# Substitutions in a minibinder against a bacterial NIPSNAP domain-containing protein

The target was a bacterial NIPSNAP domain-containing protein with this sequence: MLVEERIYVLHTEVRLADYLETYENVGLPAQRRLLGGFLGYFVTEFGVQNQLTHLWAYEDLEQRRERRALLAQDADWQACLAVIRPMIRTMENKIMYPTSFSPIRSLPVSSTDEGTAFAWPQA

The starting design was a 66-residue minibinder: GEAEKAYRRFKAYKVVLKYLLSDAGLSFIEDPDEQYALAKKLGDELALHTFKRMMEFYNEYKRLAQ

Here is the predicted structure of the unmutated complex.
């Protein structure tokens, strides 16, 4: 299993809410269907402003390549990109591997239920 | 609920469609039939797809809101 971290910084004139509304309602459903392994999508409170960090899990780089190629051809994703890509000033990524003590360290990583909260182990 | 989610998706696709049609200088067109005719006339497959998705979520909203 590997984890991809993606970091976007939007242009200063872009309203973050406009980005998120389009992404959540048009792009994200396509990404969930085609990529799987959605771990989270975060907004920076302190630090680089208009920065988004999002995390995706894959079995390996081959699965990542194949699934991202399918995403690139998806019409809902392309429609989302037509709006959001001009909003993005910079994009960075990292490919990471979980440690043996990471709570997220093997596939499958999550339910498809959007309302399922991660619970801390008690015992 | 599900009706509210469908309406939010409809509105988001409506915004995308207006952006896709803006290169033709016609983003002010609000009538769905005119939007469809324009996308078809231009041969813009992404706009046609986006229109279809927009109408699917609008119709889903109407069904769930009944």
């Amino acid at each position: 299993m590997l984890v991809e971290e993606r970091i976007y910084v939007l242009h200063t004139e872009v309203r973050l809410a406009d980005y998120l509304e389009t992404y959540e309602n048009v792009g994200l459903p396509a990404q969930r269907r085609l990529l799987g392994g959605f771990l989270g999508y975060f907004v920076t409170e302190f630090g680089v402003q208009n920065q988004l960090t999002h995390l995706w899990a894959y079995e390996d780089l081959e699965q990542r390549r194949e699934r991202r190629a399918l995403l690139a051809q998806d019409a809902d994703w392309q429609a989302c990109l037509a709006v959001i890509r001009p909003m993005i000033r910079t994009m960075e990524n990292k490919i990471m591997y979980p440690t043996s003590f990471s709570p997220i360290r093997s596939l499958p990583v999550s339910s498809t239920d959007e309302g399922t909260a991660f619970a801390w182990p008690q015992a | 609920g599900e009706a509210e989610k469908a309406y939010r998706r409809f509105k988001a696709y409506k915004v995308v469609l207006k952006y896709l049609l803006s290169d033709a200088g016609l983003s002010f067109i609000e009538d769905p039939d005119e939007q469809y005719a324009l996308a078809k006339k231009l041969g813009d497959e992404l706009a046609l797809h986006t229109f279809k998705r927009m109408m699917e979520f609008y119709n889903e909203y109407k069904r769930l809101a009944q």

The site lay on target helices, one stretch running from E21 to P29 and another from A75 to V83. It combined nonpolar residues (V26, A79 and V83) with acidic ones (E21, E24 and D76), and the binder faced it with helices 1 and 3.

All structures were generated by a model, and all effects on binding were predicted from them rather than measured. Each design was made from and compared with the incumbent, the best design up to that point.

## Design 1: R53→K

The R53→K variant was predicted to bind the target about as well as the starting design. In helix 3 of the binder, R53 had rested against target D76 and formed a salt bridge with it, whereas lysine only grazed that residue. The positive charge was retained, and the close pairing itself seemed dispensable. The starting design remained the incumbent.

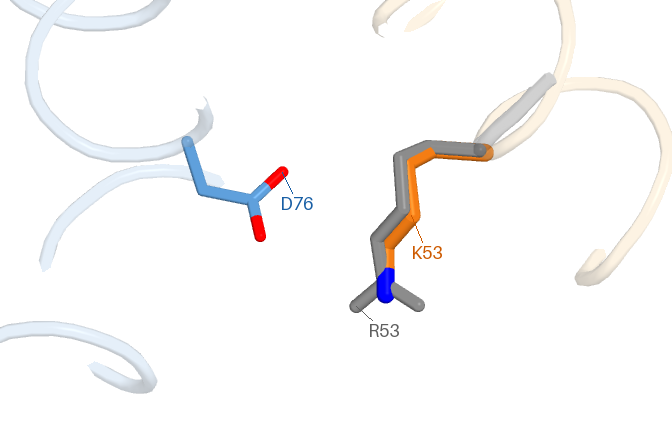
R53→K beside target D76, with the old side chain in gray, the new one in orange and target residues in blue. Dashes in these pictures mark polar contacts in a single prediction; the text follows the consensus of the predictions, so the two can differ.

## Design 2: Y19→F/L46→W

One would expect the Y19→F/L46→W variant to bind far more weakly than the incumbent. In helix 1, F19 kept the tyrosine's contact with target V83 and added A82. In helix 3, L46 had lain against target A75, Q78 and A79, but tryptophan met only Q78. The bulky indole may have fitted this surface poorly, although neither substitution was tested alone. Both were discarded.

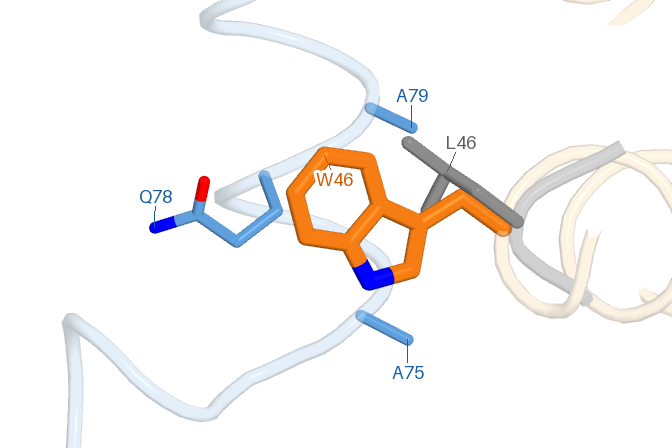
L46→W with target A75, Q78 and A79.

## Design 3: R8→K/R53→E

Taken together, R8→K/R53→E appeared in the model to disfavor binding strongly. R8, in binder helix 1, had formed salt bridges with target E21 and E24, as binder R53 had with target D76. The variant could not be placed reliably on the target, so its contacts were unknown. Repulsion between the new glutamate and target D76 was a plausible cause, and the pair was not kept.

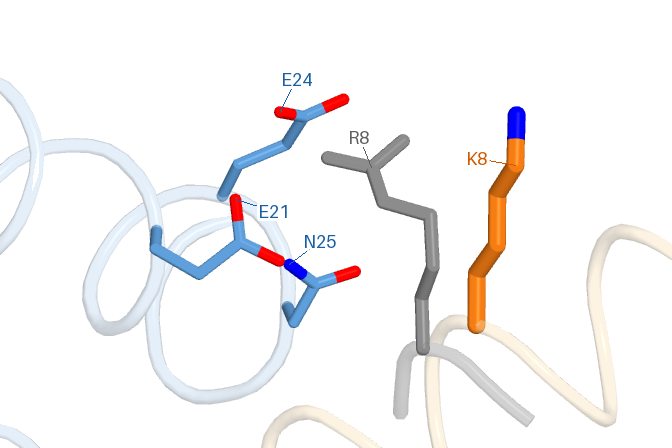
R8→K near target E21, E24 and N25, with the variant laid onto the incumbent's pose.

## Design 4: R8→K

In the R8→K variant, predicted recognition of the target was about equal to that of the incumbent. Lysine gave up both salt bridges to target E21 and E24 and merely brushed N25. Surface salt bridges often contribute little, because water solvates the separated charges well. The result also pointed to R53→E, alone or in combination, as the liability in the preceding design. The incumbent stood.

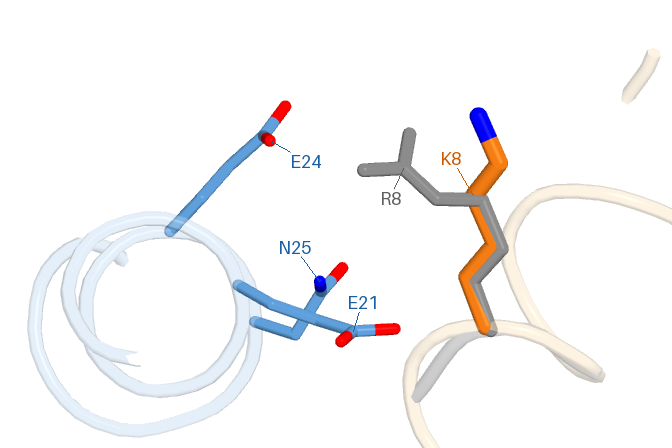
R8→K with target E21, E24 and N25.

## Design 5: V16→R

For the V16→R variant, computed binding deteriorated sharply. V16, in binder helix 1, had sat against target V26, A79 and V83, and no dependable arrangement of the complex emerged with arginine in its place. A long, charged side chain presumably suited this nonpolar patch poorly, since burying a charge without a partner is costly. Valine was retained.

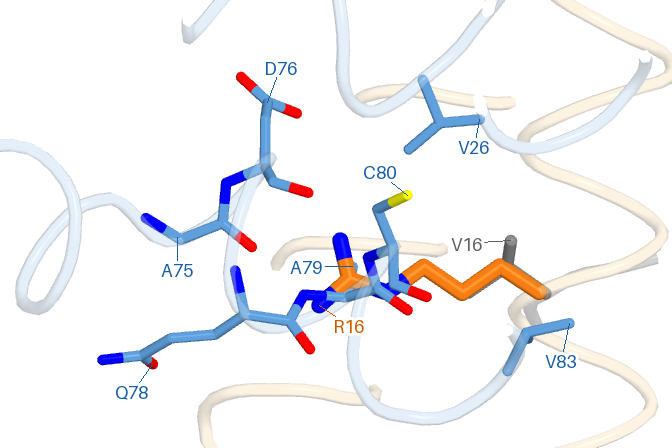
V16→R laid onto the incumbent's pose, among target residues including V26, A79 and V83.

## Design 6: V16→A/L46→R

Predicted affinity for V16→A/L46→R was essentially unaltered. Alanine kept only target A79 from the patch that valine had covered, and R46 kept target Q78 while losing A75 and A79. Elsewhere, binder V15 came against target V83 and binder L20 against target A79 and A82, while binder R53 ceased to pack against target D76. The neighboring side chains of helix 1 may thus have compensated for the smaller residue. Neither substitution was carried forward.

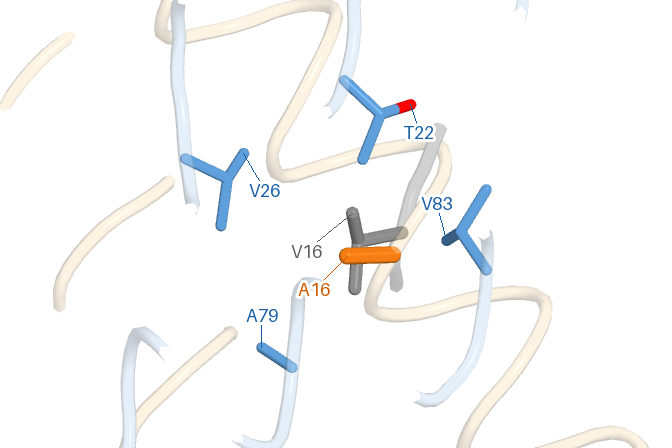
V16→A with target T22, V26, A79 and V83.

## Design 7: V16→F

The V16→F variant was predicted to bind the target much worse. Valine's contacts with target V26, A79 and V83 gave way to a complex too uncertain to interpret. Because phenylalanine is also nonpolar, the result suggested a limit on size or shape, with a rigid ring taking more room than the patch offered. The substitution was rejected.

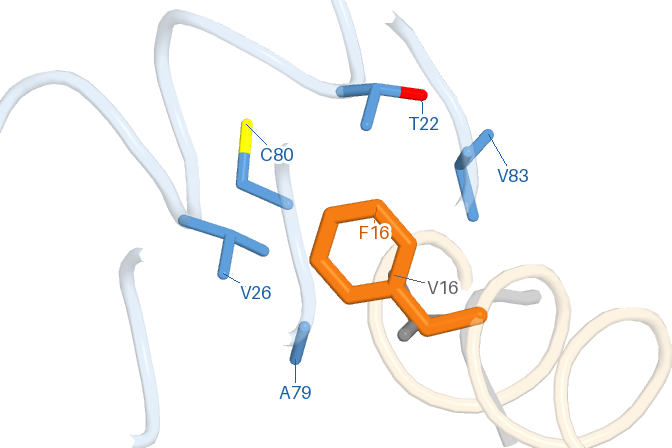
V16→F with target T22, V26, A79, C80 and V83.

## Design 8: K5→L/Y13→L

The K5→L/Y13→L variant was expected to bind more weakly than the incumbent. Both positions lay in binder helix 1, where K5 had only skimmed target E114 and L5 found no lasting partner. Y13 had packed against target V26 and D76 and hydrogen-bonded to D76, but leucine retained only V26. Binder R9 also lost its hydrogen bond to the backbone of target N25. Removal of the tyrosine seemed the likelier cause, though it was not isolated, and the pair was dropped.

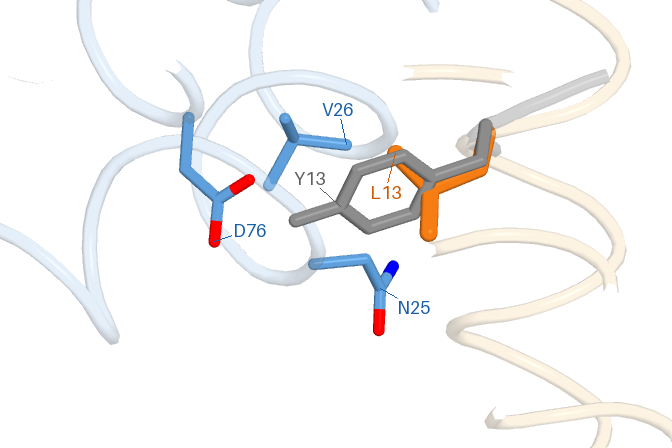
Y13→L with target N25, V26 and D76.

## Design 9: R9→A/Y13→F

As a pair, R9→A/Y13→F appeared to carry a large penalty in predicted binding. In helix 1, R9 had lain against target N25 and P29 and hydrogen-bonded to the N25 backbone. Alanine lacked that reach, and phenylalanine lacked the hydroxyl with which Y13 had bonded to target D76. The variant yielded no trustworthy complex, and the penalty could not be divided between the substitutions. Neither was kept.

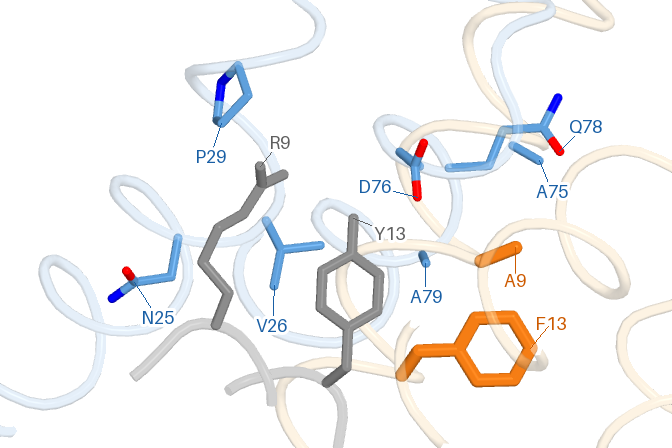
R9→A/Y13→F laid onto the incumbent's pose, near target residues including N25, V26, P29 and D76.

## Design 10: H49→Y

In the H49→Y variant, modeled recognition of the target roughly matched that of the incumbent. From helix 3, tyrosine reproduced the histidine's packing against target A75 and D76 and its hydrogen bond to D76, although binder Y13 and R53 no longer packed against that aspartate. Either polar ring apparently served here. With no gain predicted, histidine stayed.

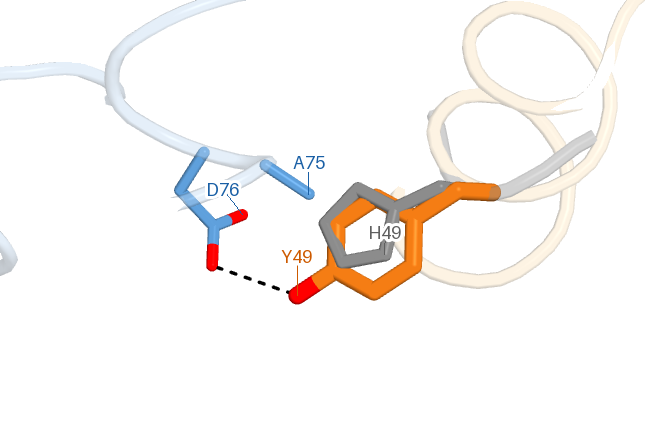
H49→Y with target A75 and D76.

## Design 11: A12→V/V16→I

For the A12→V/V16→I variant, binding was predicted to deteriorate. Isoleucine preserved the contacts of V16 with target V26, A79 and V83. One turn away in helix 1, A12 had touched only target N25, whereas valine also reached E21, T22 and V26. Meanwhile, binder R8 lost its salt bridge to target E21, and binder R9 lost contact with target P29. Added bulk may have shifted the helix on the site, and the incumbent was unchanged.

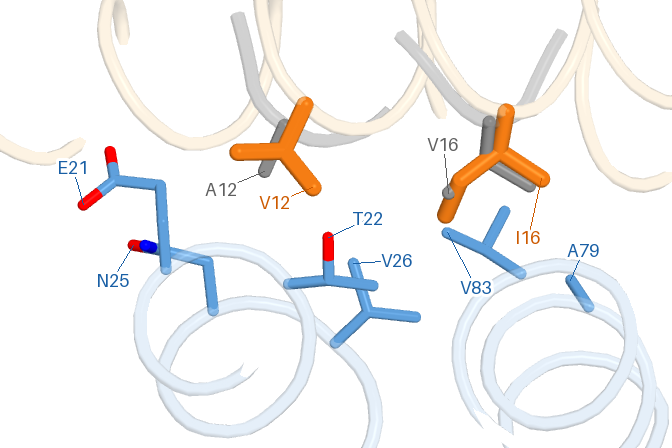
A12→V/V16→I with target E21, T22, N25, V26, A79 and V83.

## Design 12: V16→I

Predicted affinity for V16→I was improved. Isoleucine held valine's contacts with target V26, A79 and V83 and extended to T22. Its extra carbon probably filled spare room while preserving a compact, β-branched shape. The comparison also implicated A12→V in the preceding result, showing how one substitution can mask the benefit of another. This variant became the incumbent.

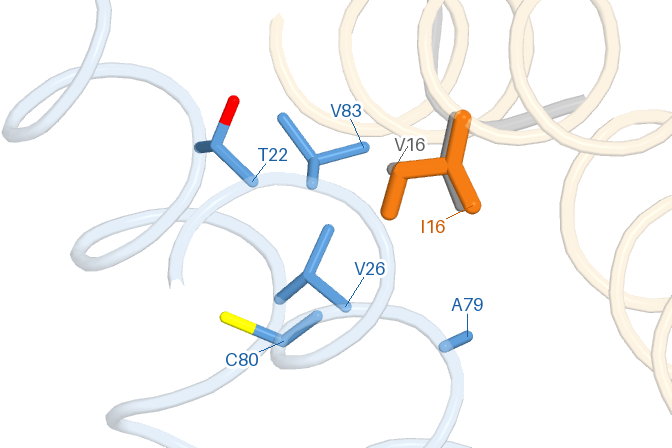
V16→I with target T22, V26, A79, C80 and V83.

## Design 13: L46→F/R53→P

The L46→F/R53→P variant was computed to bind the target far worse than the new incumbent. L46 had covered target A75, Q78 and A79, and R53 had paired with target D76, but their replacements could not be positioned with any certainty. Proline lacks the backbone hydrogen that a helix needs and may have distorted helix 3; the larger ring at position 46 may also have fitted badly. Both were set aside.

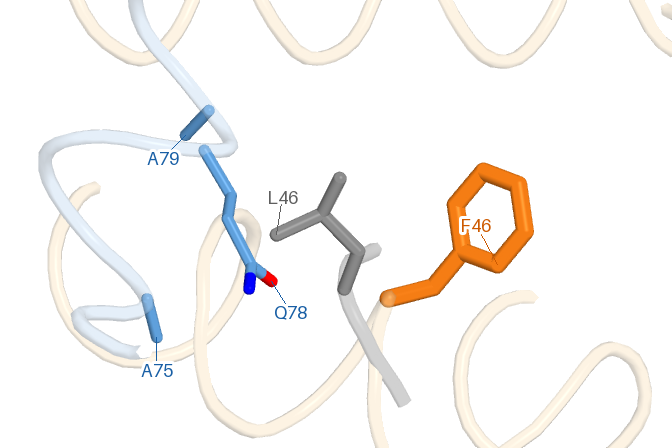
L46→F near target A75, Q78 and A79, with the variant laid onto the incumbent's pose.

## Design 14: Y19→K

One would expect the Y19→K variant to bind the target more tightly than the incumbent. In that design, Y19 of helix 1 had leaned on target A82 and V83, whereas lysine touched only V83. The contacts did not explain the gain, although lysine can lay its aliphatic stem on a nonpolar residue while leaving its charge in water. K19 joined I16 in the incumbent.

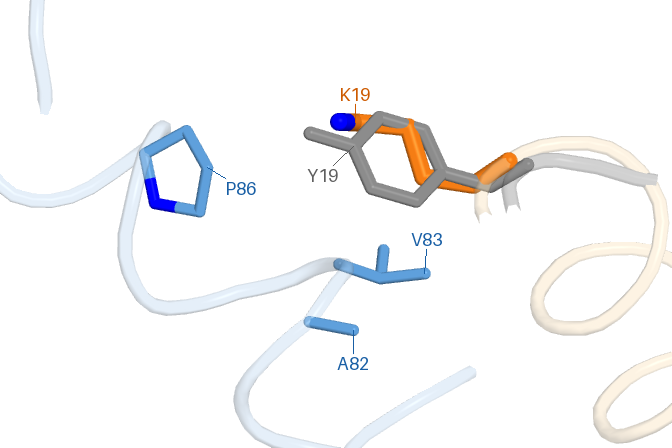
Y19→K with target A82, V83 and P86.

## Design 15: A12→L

Taken on its own, A12→L appeared to weaken predicted binding greatly. Alanine had made only glancing contact with target E21, N25 and V26, while leucine pressed against these and T22. Binder R8 lost its salt bridges to target E21 and E24, and binder R9 lost target P29, though binder K19 gained target A82. Since R8→K had shed the same bridges harmlessly, crowding where helix 1 approached the target was the more likely explanation. Alanine was kept.

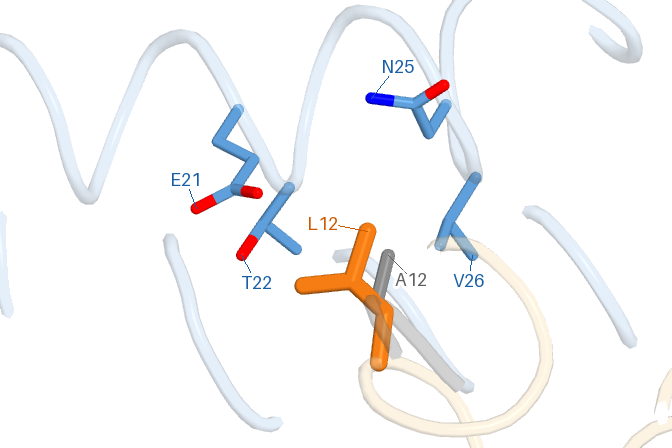
A12→L with target E21, T22, N25 and V26.

## Design 16: R8→H

In the R8→H variant, computed recognition of the target was on a par with that of the incumbent. The shorter, largely uncharged histidine replaced the salt bridges to target E21 and E24 with a hydrogen bond to E21. This suggested that position 8 did not require a full positive charge. The substitution was not adopted.

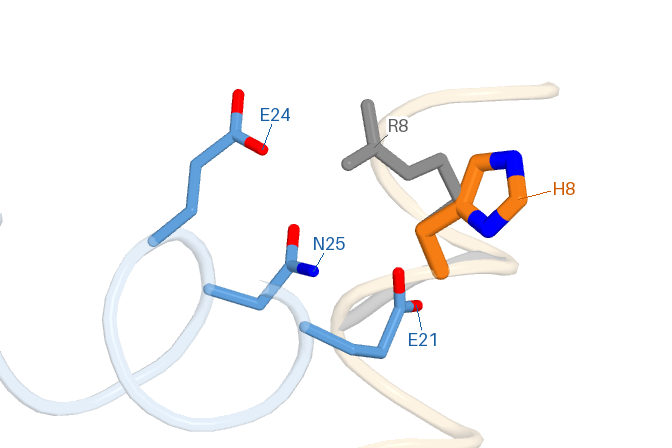
R8→H with target E21, E24 and N25.

## Design 17: E45→P/A47→I

For the E45→P/A47→I variant, predicted binding improved. Neither helix 3 position made persistent contact with the target before or after, so the contacts offered no explanation. The substitutions flanked binder L46 and might have adjusted its presentation, or removing a negative charge might have eased approach to an acidic site. Their separate effects were unknown, and both passed into the incumbent.

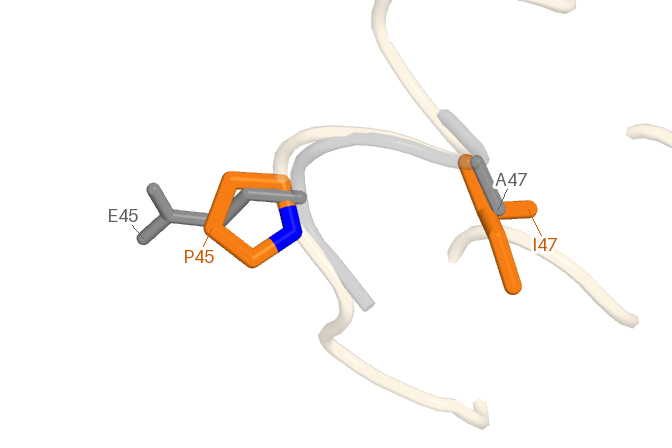
E45→P/A47→I, with no target residue close enough to be drawn.

## Design 18: R8→L

Modeled affinity for R8→L was about the same as the incumbent's. Leucine could not replace arginine's salt bridges to target E21 and E24, and it scarcely reached N25. Together with the lysine and histidine variants, this indicated that the bridges contributed little overall. R8 remained in place.

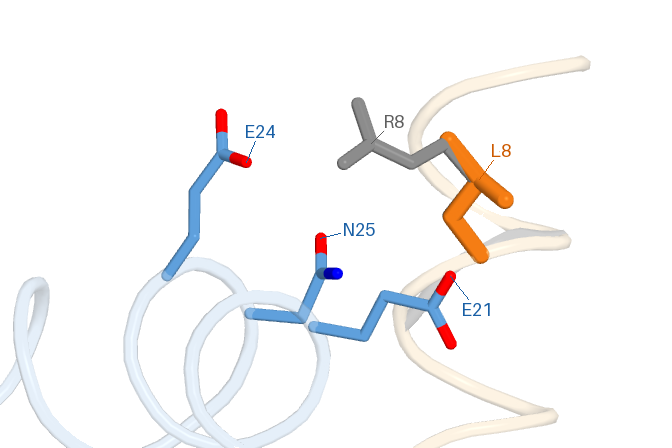
R8→L with target E21, E24 and N25.

## Design 19: I16→M

The I16→M variant was predicted to bind the target worse. Methionine retained isoleucine's contacts with target T22, V26, A79 and V83 and added C80, so lost contacts could not account for the decline. Its longer, flexible chain may have been more costly to hold in place or less well matched to the patch. Isoleucine was retained.

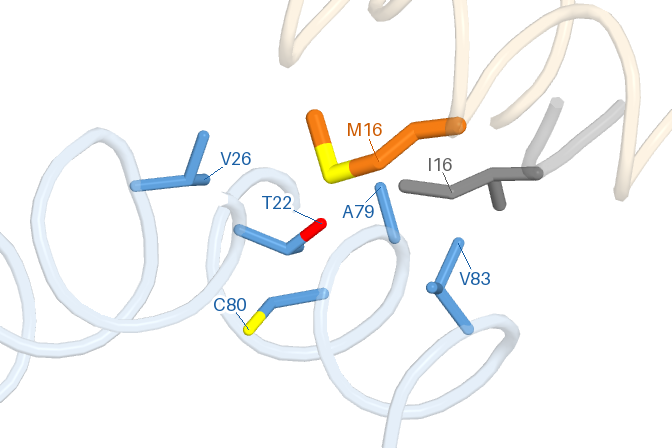
I16→M with target T22, V26, A79, C80 and V83.

## The final design: V16→I/Y19→K/E45→P/A47→I

The best design of the series was design 17: GEAEKAYRRFKAYKVILKKLLSDAGLSFIEDPDEQYALAKKLGDPLILHTFKRMMEFYNEYKRLAQ

It was predicted to bind far better than the starting design, and its interface was modeled with confidence.

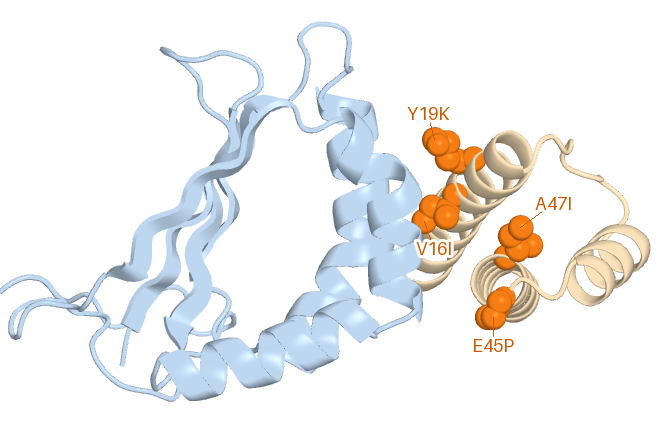
The whole final complex, with the target in pale blue, the binder in pale orange and the side chains that differ from the start as orange spheres.

## What the target wants from a binder

The predictions favored a compact, branched, nonpolar side chain at binder position 16, with isoleucine doing best against target T22, V26, A79 and V83. They also favored a small alanine at position 12, lysine over tyrosine at 19, and the P45/I47 pair outside the contact surface. Further packing came from binder L20 against target A82 and binder L46 against target A75, Q78 and A79.

Polar contacts accompanied this packing: binder R9 bonded to the backbone of target N25, and binder Y13, H49 and R53 converged on target D76. Position 49 accepted another hydrogen-bonding ring, position 53 another positive residue, and position 8 every replacement tried alone.

The predictions argued against arginine, phenylalanine or methionine at binder position 16 and against added bulk at 12, even where contacts increased. Less directly, because the evidence came from paired substitutions, they argued against aromatic rings at 46, glutamate or proline at 53, and removal of the hydrogen-bonding groups at 9 and 13.